# Side-chain swaps in a minibinder against the copper-sensing repressor CsoR

A helical surface that mixes charged and nonpolar groups poses a chemical problem: a partner must cover exposed hydrocarbon without stranding charges away from water. Such was the site on CsoR, a copper-sensing transcriptional repressor from Bacillota, where arginines, lysines and glutamates lay among aliphatic side chains. The starting minibinder, 87 residues long, laid two helices across it.

Target sequence: MSEKHTHNHNHKNTKAVVNRLSRAIGHLEAVKKMVEEGRDCSEVLIQVSAVKSAINNIGKIILKDHIENCVVDAIETGDEEVVKQLNQAIDKFIK

Starting binder sequence: GKKKKKKKRKKKAKKILRLITKAYTKLFKQMIADLKAVRKAHKDSKDDDVSEVGSIEVEEMEEDMEELKDAHKAFIKKAKRIIKKLD

Computed backbone of the complex, before any changes:
Amino acid sequence: MSEKHTHNHNHKNTKAVVNRLSRAIGHLEAVKKMVEEGRDCSEVLIQVSAVKSAINNIGKIILKDHIENCVVDAIETGDEEVVKQLNQAIDKFIK
Amino acid sequence: GKKKKKKKRKKKAKKILRLITKAYTKLFKQMIADLKAVRKAHKDSKDDDVSEVGSIEVEEMEEDMEELKDAHKAFIKKAKRIIKKLD
Repeated sequence: MSEKHTHNHNHKNTKAVVNRLSRAIGHLEAVKKMVEEGRDCSEVLIQVSAVKSAINNIGKIILKDHIENCVVDAIETGDEEVVKQLNQAIDKFIK
Repeated sequence: GKKKKKKKRKKKAKKILRLITKAYTKLFKQMIADLKAVRKAHKDSKDDDVSEVGSIEVEEMEEDMEELKDAHKAFIKKAKRIIKKLD
């Protein structure tokens, strides 16, 4: 384990993101085993698609954290541009 | 003067509130879609390892949706207080 501490002032979502990443890794590992066992192609594809959806959810947790960090300051200062950039980042991620 | 400056800041704050609400709504809509996909894949699976992981994923993703709802609600409450102070 690295001894280096990354200073992140908002730890609320970091633990959730790491946990969800660990879960998705376990899911993908199970899918890898299905492929190695020669499981049916359609069965494997369903699970690959589900892993993709689980990873997408992790991205949304990260974006939620980013919103929470930005919004009080943006409201107080009237900084429209930060929020417009936030919406653009969300659009690029979700397509 | 000062009154004109406050009115301008209030209009910006209200616009920012709408833009941030749009961000929350986009995320929530997409989380619903992701949860549905994982839920279906879990339900359809006969593999023990995949079924176990999928069950936990569904529960965790349901928690994530609730946390997003709570975050949006908390934001609206705080934003309303800030906007009132601009009067």

All structures and changes in binding came from computation, not from measurement. Each mutant carried several swaps in the binder and was compared with the working design, the best one up to that point.

## K15R + D34Q + E57M

When K15R + D34Q + E57M was tried, predicted binding dropped sharply. Binder Arg15 kept the salt bridge to target Glu80, but Gln34 traded the aspartate's links to target Lys60 and Asn57 for a hydrogen bond to Ser53. Binder Met57 could not hydrogen-bond to target His27. Removing two carboxylates from a basic surface was a plausible cause.

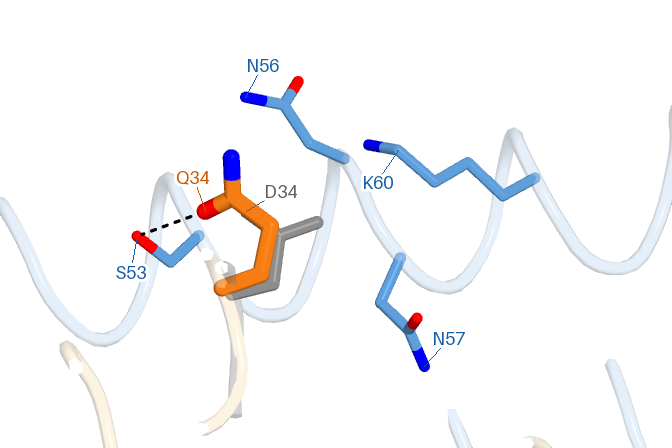
D34Q beside target Ser53, Asn56, Asn57 and Lys60, with the old side chain gray, the new one orange and target residues blue. Dashes in these pictures mark polar contacts in a single prediction; the discussion ignores those that don't recur across predictions.

## A13S + M31N + E60Q

Against the working design, A13S + M31N + E60Q likely lost on binding. Binder Ser13 made no stable contact, while Asn31 added a hydrogen bond to target Lys60. Neutral Gln60 gave up the salt bridge to target Arg23 and the hydrogen bonds to Asn19 and Arg20, which may have outweighed that gain.

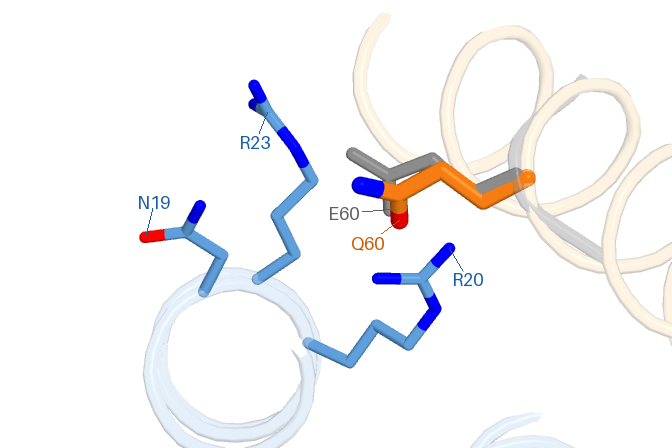
E60Q with target Asn19, Arg20 and Arg23.

## E57A + E60T + L68V

With E57A + E60T + L68V installed, the design was predicted to be a far inferior binder. Binder Ala57 no longer reached target Arg23 or His27, and Thr60 offered Arg23 a hydrogen bond in place of a salt bridge. Binder Val68 still lay against target Lys64, so suspicion fell on the missing glutamates.

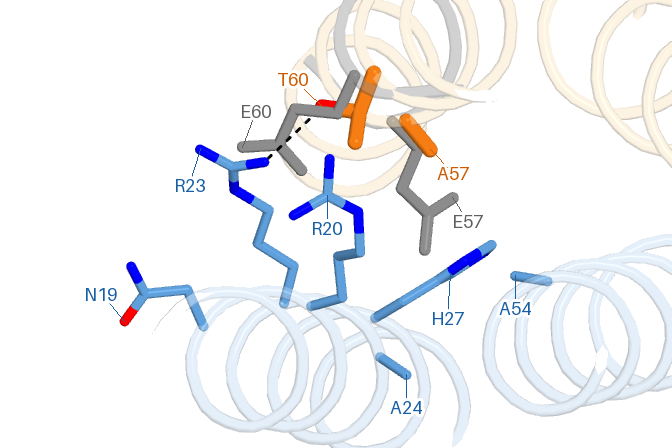
E60T and E57A with target Arg20, Arg23 and His27.

## K26F + S45G + K78R

Upon K26F + S45G + K78R, the modelled complex formed about as readily. Binder Phe26 exchanged the lysine's polar links to target Asn87 and Asp91 for nonpolar contact spanning Ile90 and Ile94, perhaps an even trade. The other swaps left their own contacts unchanged, and the starting sequence remained the working design.

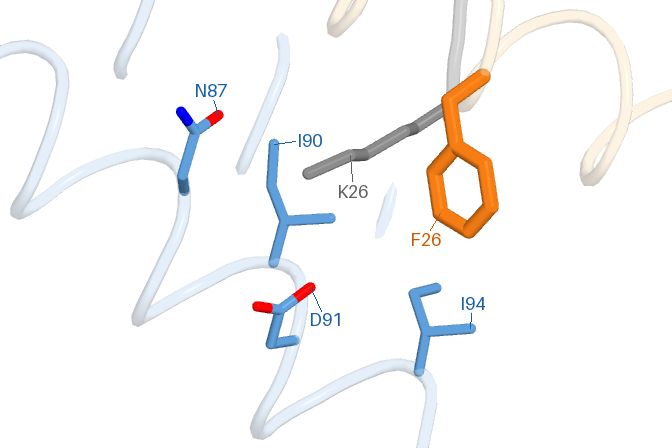
K26F with target Asn87, Ile90, Asp91 and Ile94.

## K26A + E57H + A71I

Testing K26A + E57H + A71I lowered binding steeply, according to the model. Binder Ala26 lost the lysine's partners and only grazed target Ile94, while Ile71 added contact with target Lys64. Binder His57 preserved the hydrogen bond to target His27, but lacked a negative charge to complement nearby Arg23.

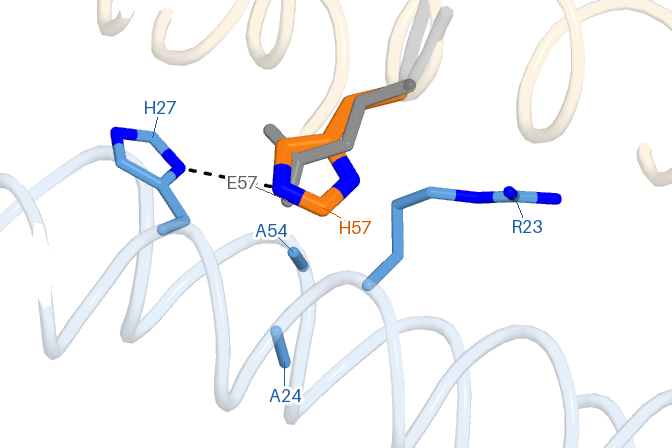
E57H with target Arg23, Ala24, His27 and Ala54.

## L19N + K26L + E57N

L19N + K26L + E57N was expected to bind less well than the working design. Binder Asn19 lost the leucine's hold on target Val83, as might happen to a polar group facing hydrocarbon. Binder Leu26 touched only target Ile94, and Asn57 kept target Arg23 but released His27.

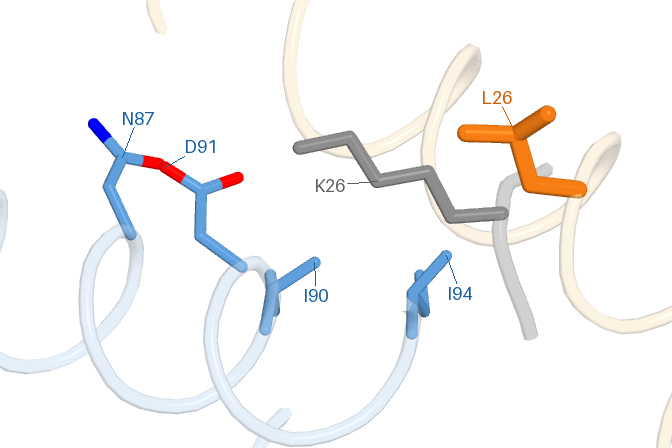
K26L with target Asn87, Ile90, Asp91 and Ile94.

## K26R + I56L + E57A + I82M

With K26R + I56L + E57A + I82M in place, the model indicated a much poorer binder. Binder Arg26 retained only the salt bridge to target Asp91. Neither Leu56 nor Ala57 of the binder held target Arg23, a loss that Met82's added contact with target Val72 apparently could not offset.

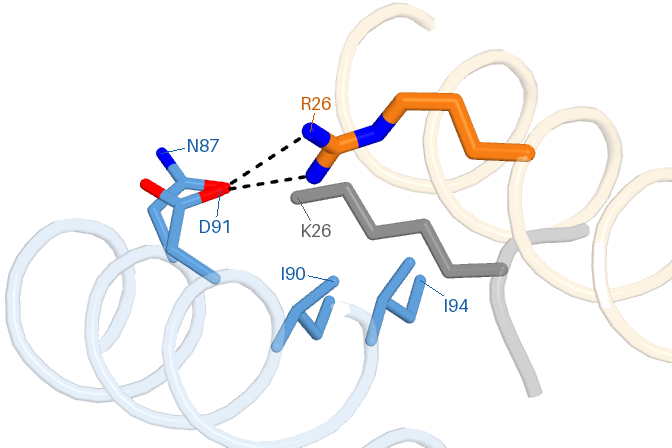
K26R with target Asn87, Ile90, Asp91 and Ile94.

## K12E + K26M + M31R + A41V

Following K12E + K26M + M31R + A41V, the complex was predicted to form far less readily. No reliable bound arrangement emerged, so contacts could not explain the result. Repulsion between binder Arg31 and target Lys60, or binder Glu12 and the acidic residues around target Gly78, remained conjecture.

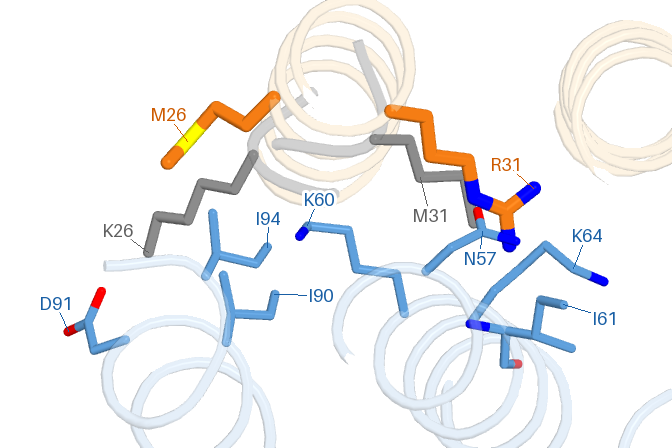
K26M and M31R with target Lys60, Ile90, Asp91 and Ile94.

## E57Y + E60D + E63D

On trying E57Y + E60D + E63D, computed binding fell greatly. Binder Tyr57 kept the hydrogen bond to target His27, though it carried no charge. Binder Asp60 bridged target Arg20 and Arg23 but lost Asn19, and Asp63 fell short of Arg20. Reach may therefore have mattered alongside charge.

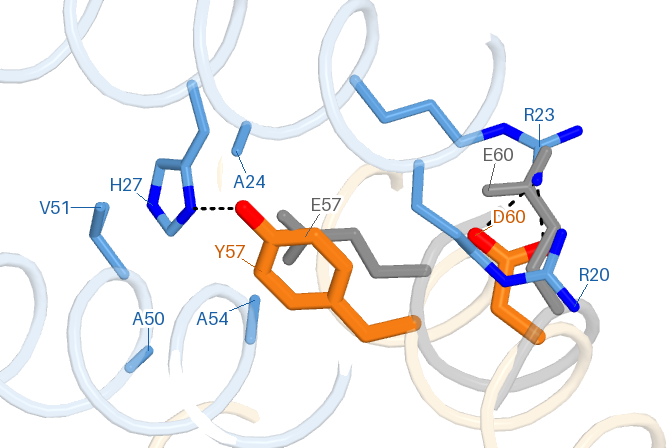
E57Y and E60D with target Arg20, Arg23, His27 and Ala54.

## K12F + D34N + A74R

Against the working design, K12F + D34N + A74R likely won on binding. Binder Phe12 extended contact from target Gly78 to Glu80 and Val83, and Arg74 created a salt bridge to target Glu68. Binder Asn34 gave up the bridge to target Lys60 but hydrogen-bonded to Asn56 and Asn57. Charge at this position thus seemed dispensable, and the shorter amide may have fitted where glutamine had not. No swap could be credited alone, and all three entered the working design.

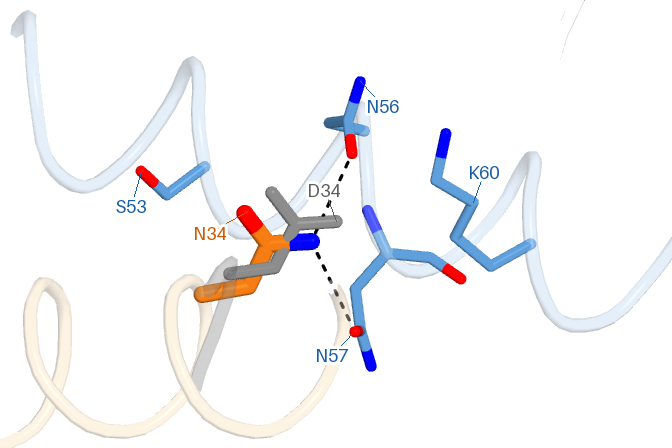
D34N with target Ser53, Asn56, Asn57 and Lys60.

## V53I + F75H + K85A

With V53I + F75H + K85A installed, the design was predicted to be a roughly equivalent binder. Binder Ile53 stayed on target Arg23 and His27, while His75 left target Val71 and Ile75 for Glu68. Binder position 85 made no lasting contact in either form. The swaps were not retained.

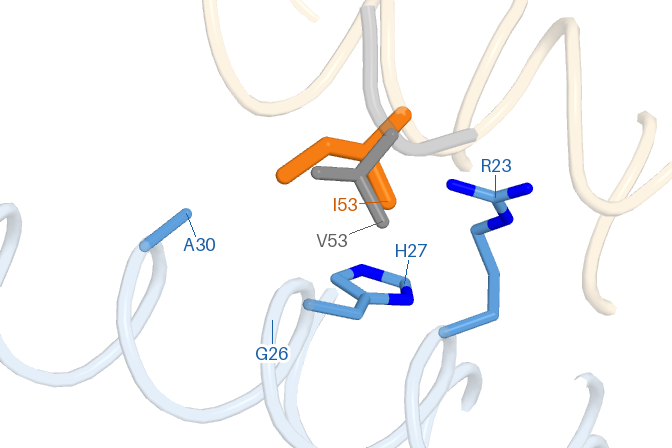
V53I with target Arg23, Gly26, His27 and Ala30.

## I20V + L27I + V50I

Upon I20V + L27I + V50I, the complex formed more readily in the model. Binder Val20 kept target Val71 but released Ile67 and Leu86, Ile27 added target Leu63, and Ile50 retained target Ala30, Met34 and Gln47. Binder Phe12 and Ile16 also reached target Val82. The contacts gave no clear explanation, though subtly better nonpolar fit was possible. This mutant became the working design.

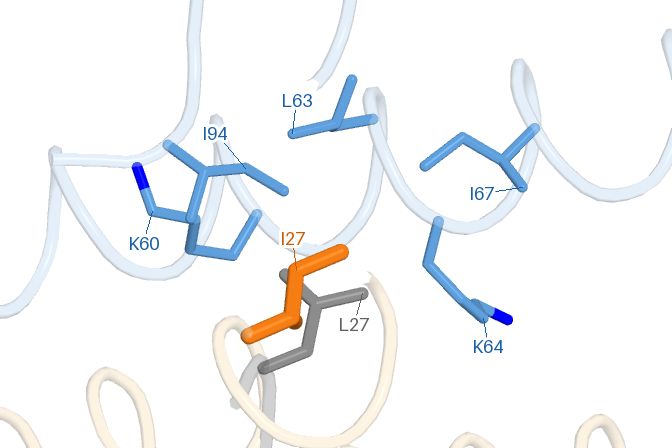
L27I with target Lys60, Leu63, Lys64 and Ile94.

## M31N + V38W + K78F

When M31N + V38W + K78F was tried, predicted binding declined severely. Binder Asn31 lost the methionine's packing against target Lys60 and Ile61, and Phe78 forfeited a salt bridge to target Glu76. Binder Trp38 reached target His27 and Ala50 as well as Ala54, but its bulk may have hindered close approach.

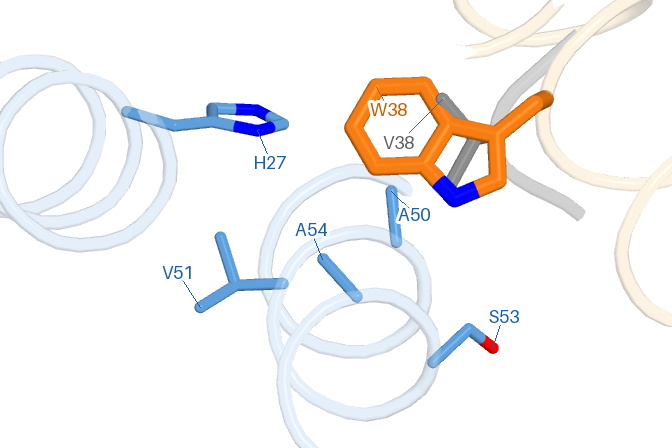
V38W with target His27, Ala50, Ser53 and Ala54.

## L19N + V38M + D64T

Relative to the working design, L19N + V38M + D64T likely lost by a wide margin. Binder Asn19 abandoned target Val83 and Leu86, and Thr64 reduced a salt bridge with target Arg20 to a hydrogen bond. Either could have been costly, although Met38 again added bulk beside target Ala50 and Ala54.

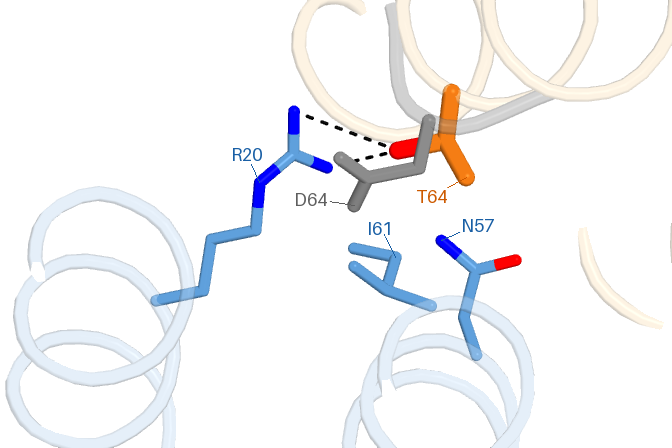
D64T with target Arg20, Asn57 and Ile61.

## L19I + K78L + I82A

Carrying L19I + K78L + I82A, the design was expected to be a comparable binder. Binder Ile19 kept target Leu86, though not Val83. Binder Leu78 lost the bridge to target Glu76 but touched Ile75, which Ala82 had largely vacated. That bridge thus appeared nonessential, and the working design stood.

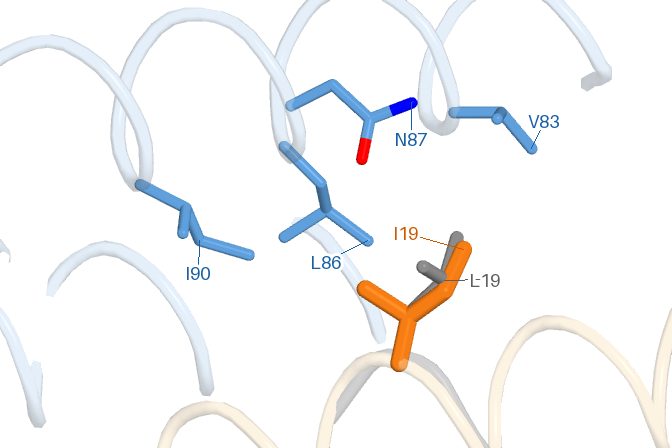
L19I with target Val83, Leu86, Asn87 and Ile90.

## L19A + D49L + A71F

After L19A + D49L + A71F, the modelled complex formed less readily. Binder Leu49 gained target Ala30, and Phe71 settled against target Ile67 and Glu68, but Tyr24 lost its hydrogen bond to the backbone of target Lys64. Binder Ala19 touched only target Leu86, as isoleucine had, so its contacts alone did not explain the decline.

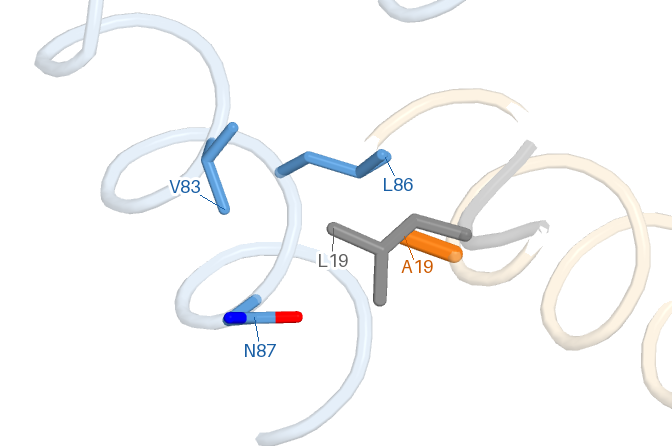
L19A with target Val83, Leu86 and Asn87.

## I16L + Q30E + S45A + M61I

Testing I16L + Q30E + S45A + M61I raised predicted binding. Binder Glu30 kept its hydrogen bond to the backbone of target Lys95 while adding one to Asn56 and a salt bridge to Lys60, plausibly restoring the counter-charge removed by D34N. Binder Leu16 held target Val71, Ile75 and Val82 but released Leu86, and the contacts of Ala45 and Ile61 were unchanged. All four swaps were kept, with their separate contributions unresolved.

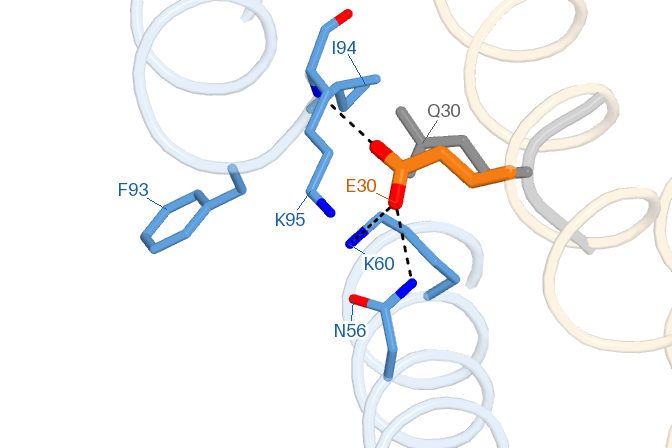
Q30E with target Asn56, Lys60, Ile94 and Lys95.

## What the target asked of a binder

This last mutant was the best overall, with a confidently modelled interface and predicted binding far above that of the start. It combined K12F + D34N + A74R, I20V + L27I + V50I and I16L + Q30E + S45A + M61I.

Final binder sequence: GKKKKKKKRKKFAKKLLRLVTKAYTKIFKEMIANLKAVRKAHKDAKDDDISEVGSIEVEEIEEDMEELKDAHKRFIKKAKRIIKKLD

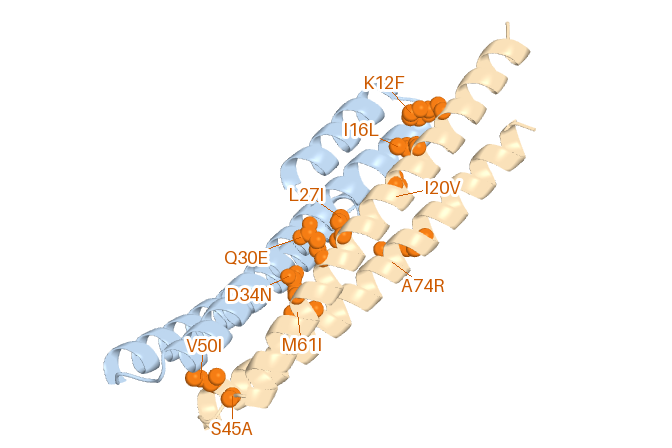
The final complex, with the target pale blue, the binder pale orange and side chains differing from the start as orange spheres.

Since swaps always came in groups, the preferences at single positions were inferences. On the binder's first helix, the predictions favored an aromatic ring at position 12 against the target's Gly78 loop, and aliphatic side chains at 16, 19, 20 and 27 along the target's nonpolar strip from Leu63 to Ile94. They also favored binder Glu30 and Met31 beside target Lys60, and Asn34 between target Asn56 and Asn57.

On the second helix, they favored binder Glu57, Glu60, Glu63 and Asp64 facing target Arg20, Arg23 and His27; every mutant that altered one of these acids fared worse. Binder Ile50 covered target Ala30 and Met34, and Arg74 paired with target Glu68. Binder positions 53, 75 and 78 accepted some variation.

The predictions argued against neutralizing or shortening that acidic cluster, placing asparagine or alanine at binder position 19, making position 31 polar, and enlarging positions 38 or 71. Above all, they favored close-fitting hydrocarbon on the target's nonpolar strip and carboxylates long enough to reach its basic side chains.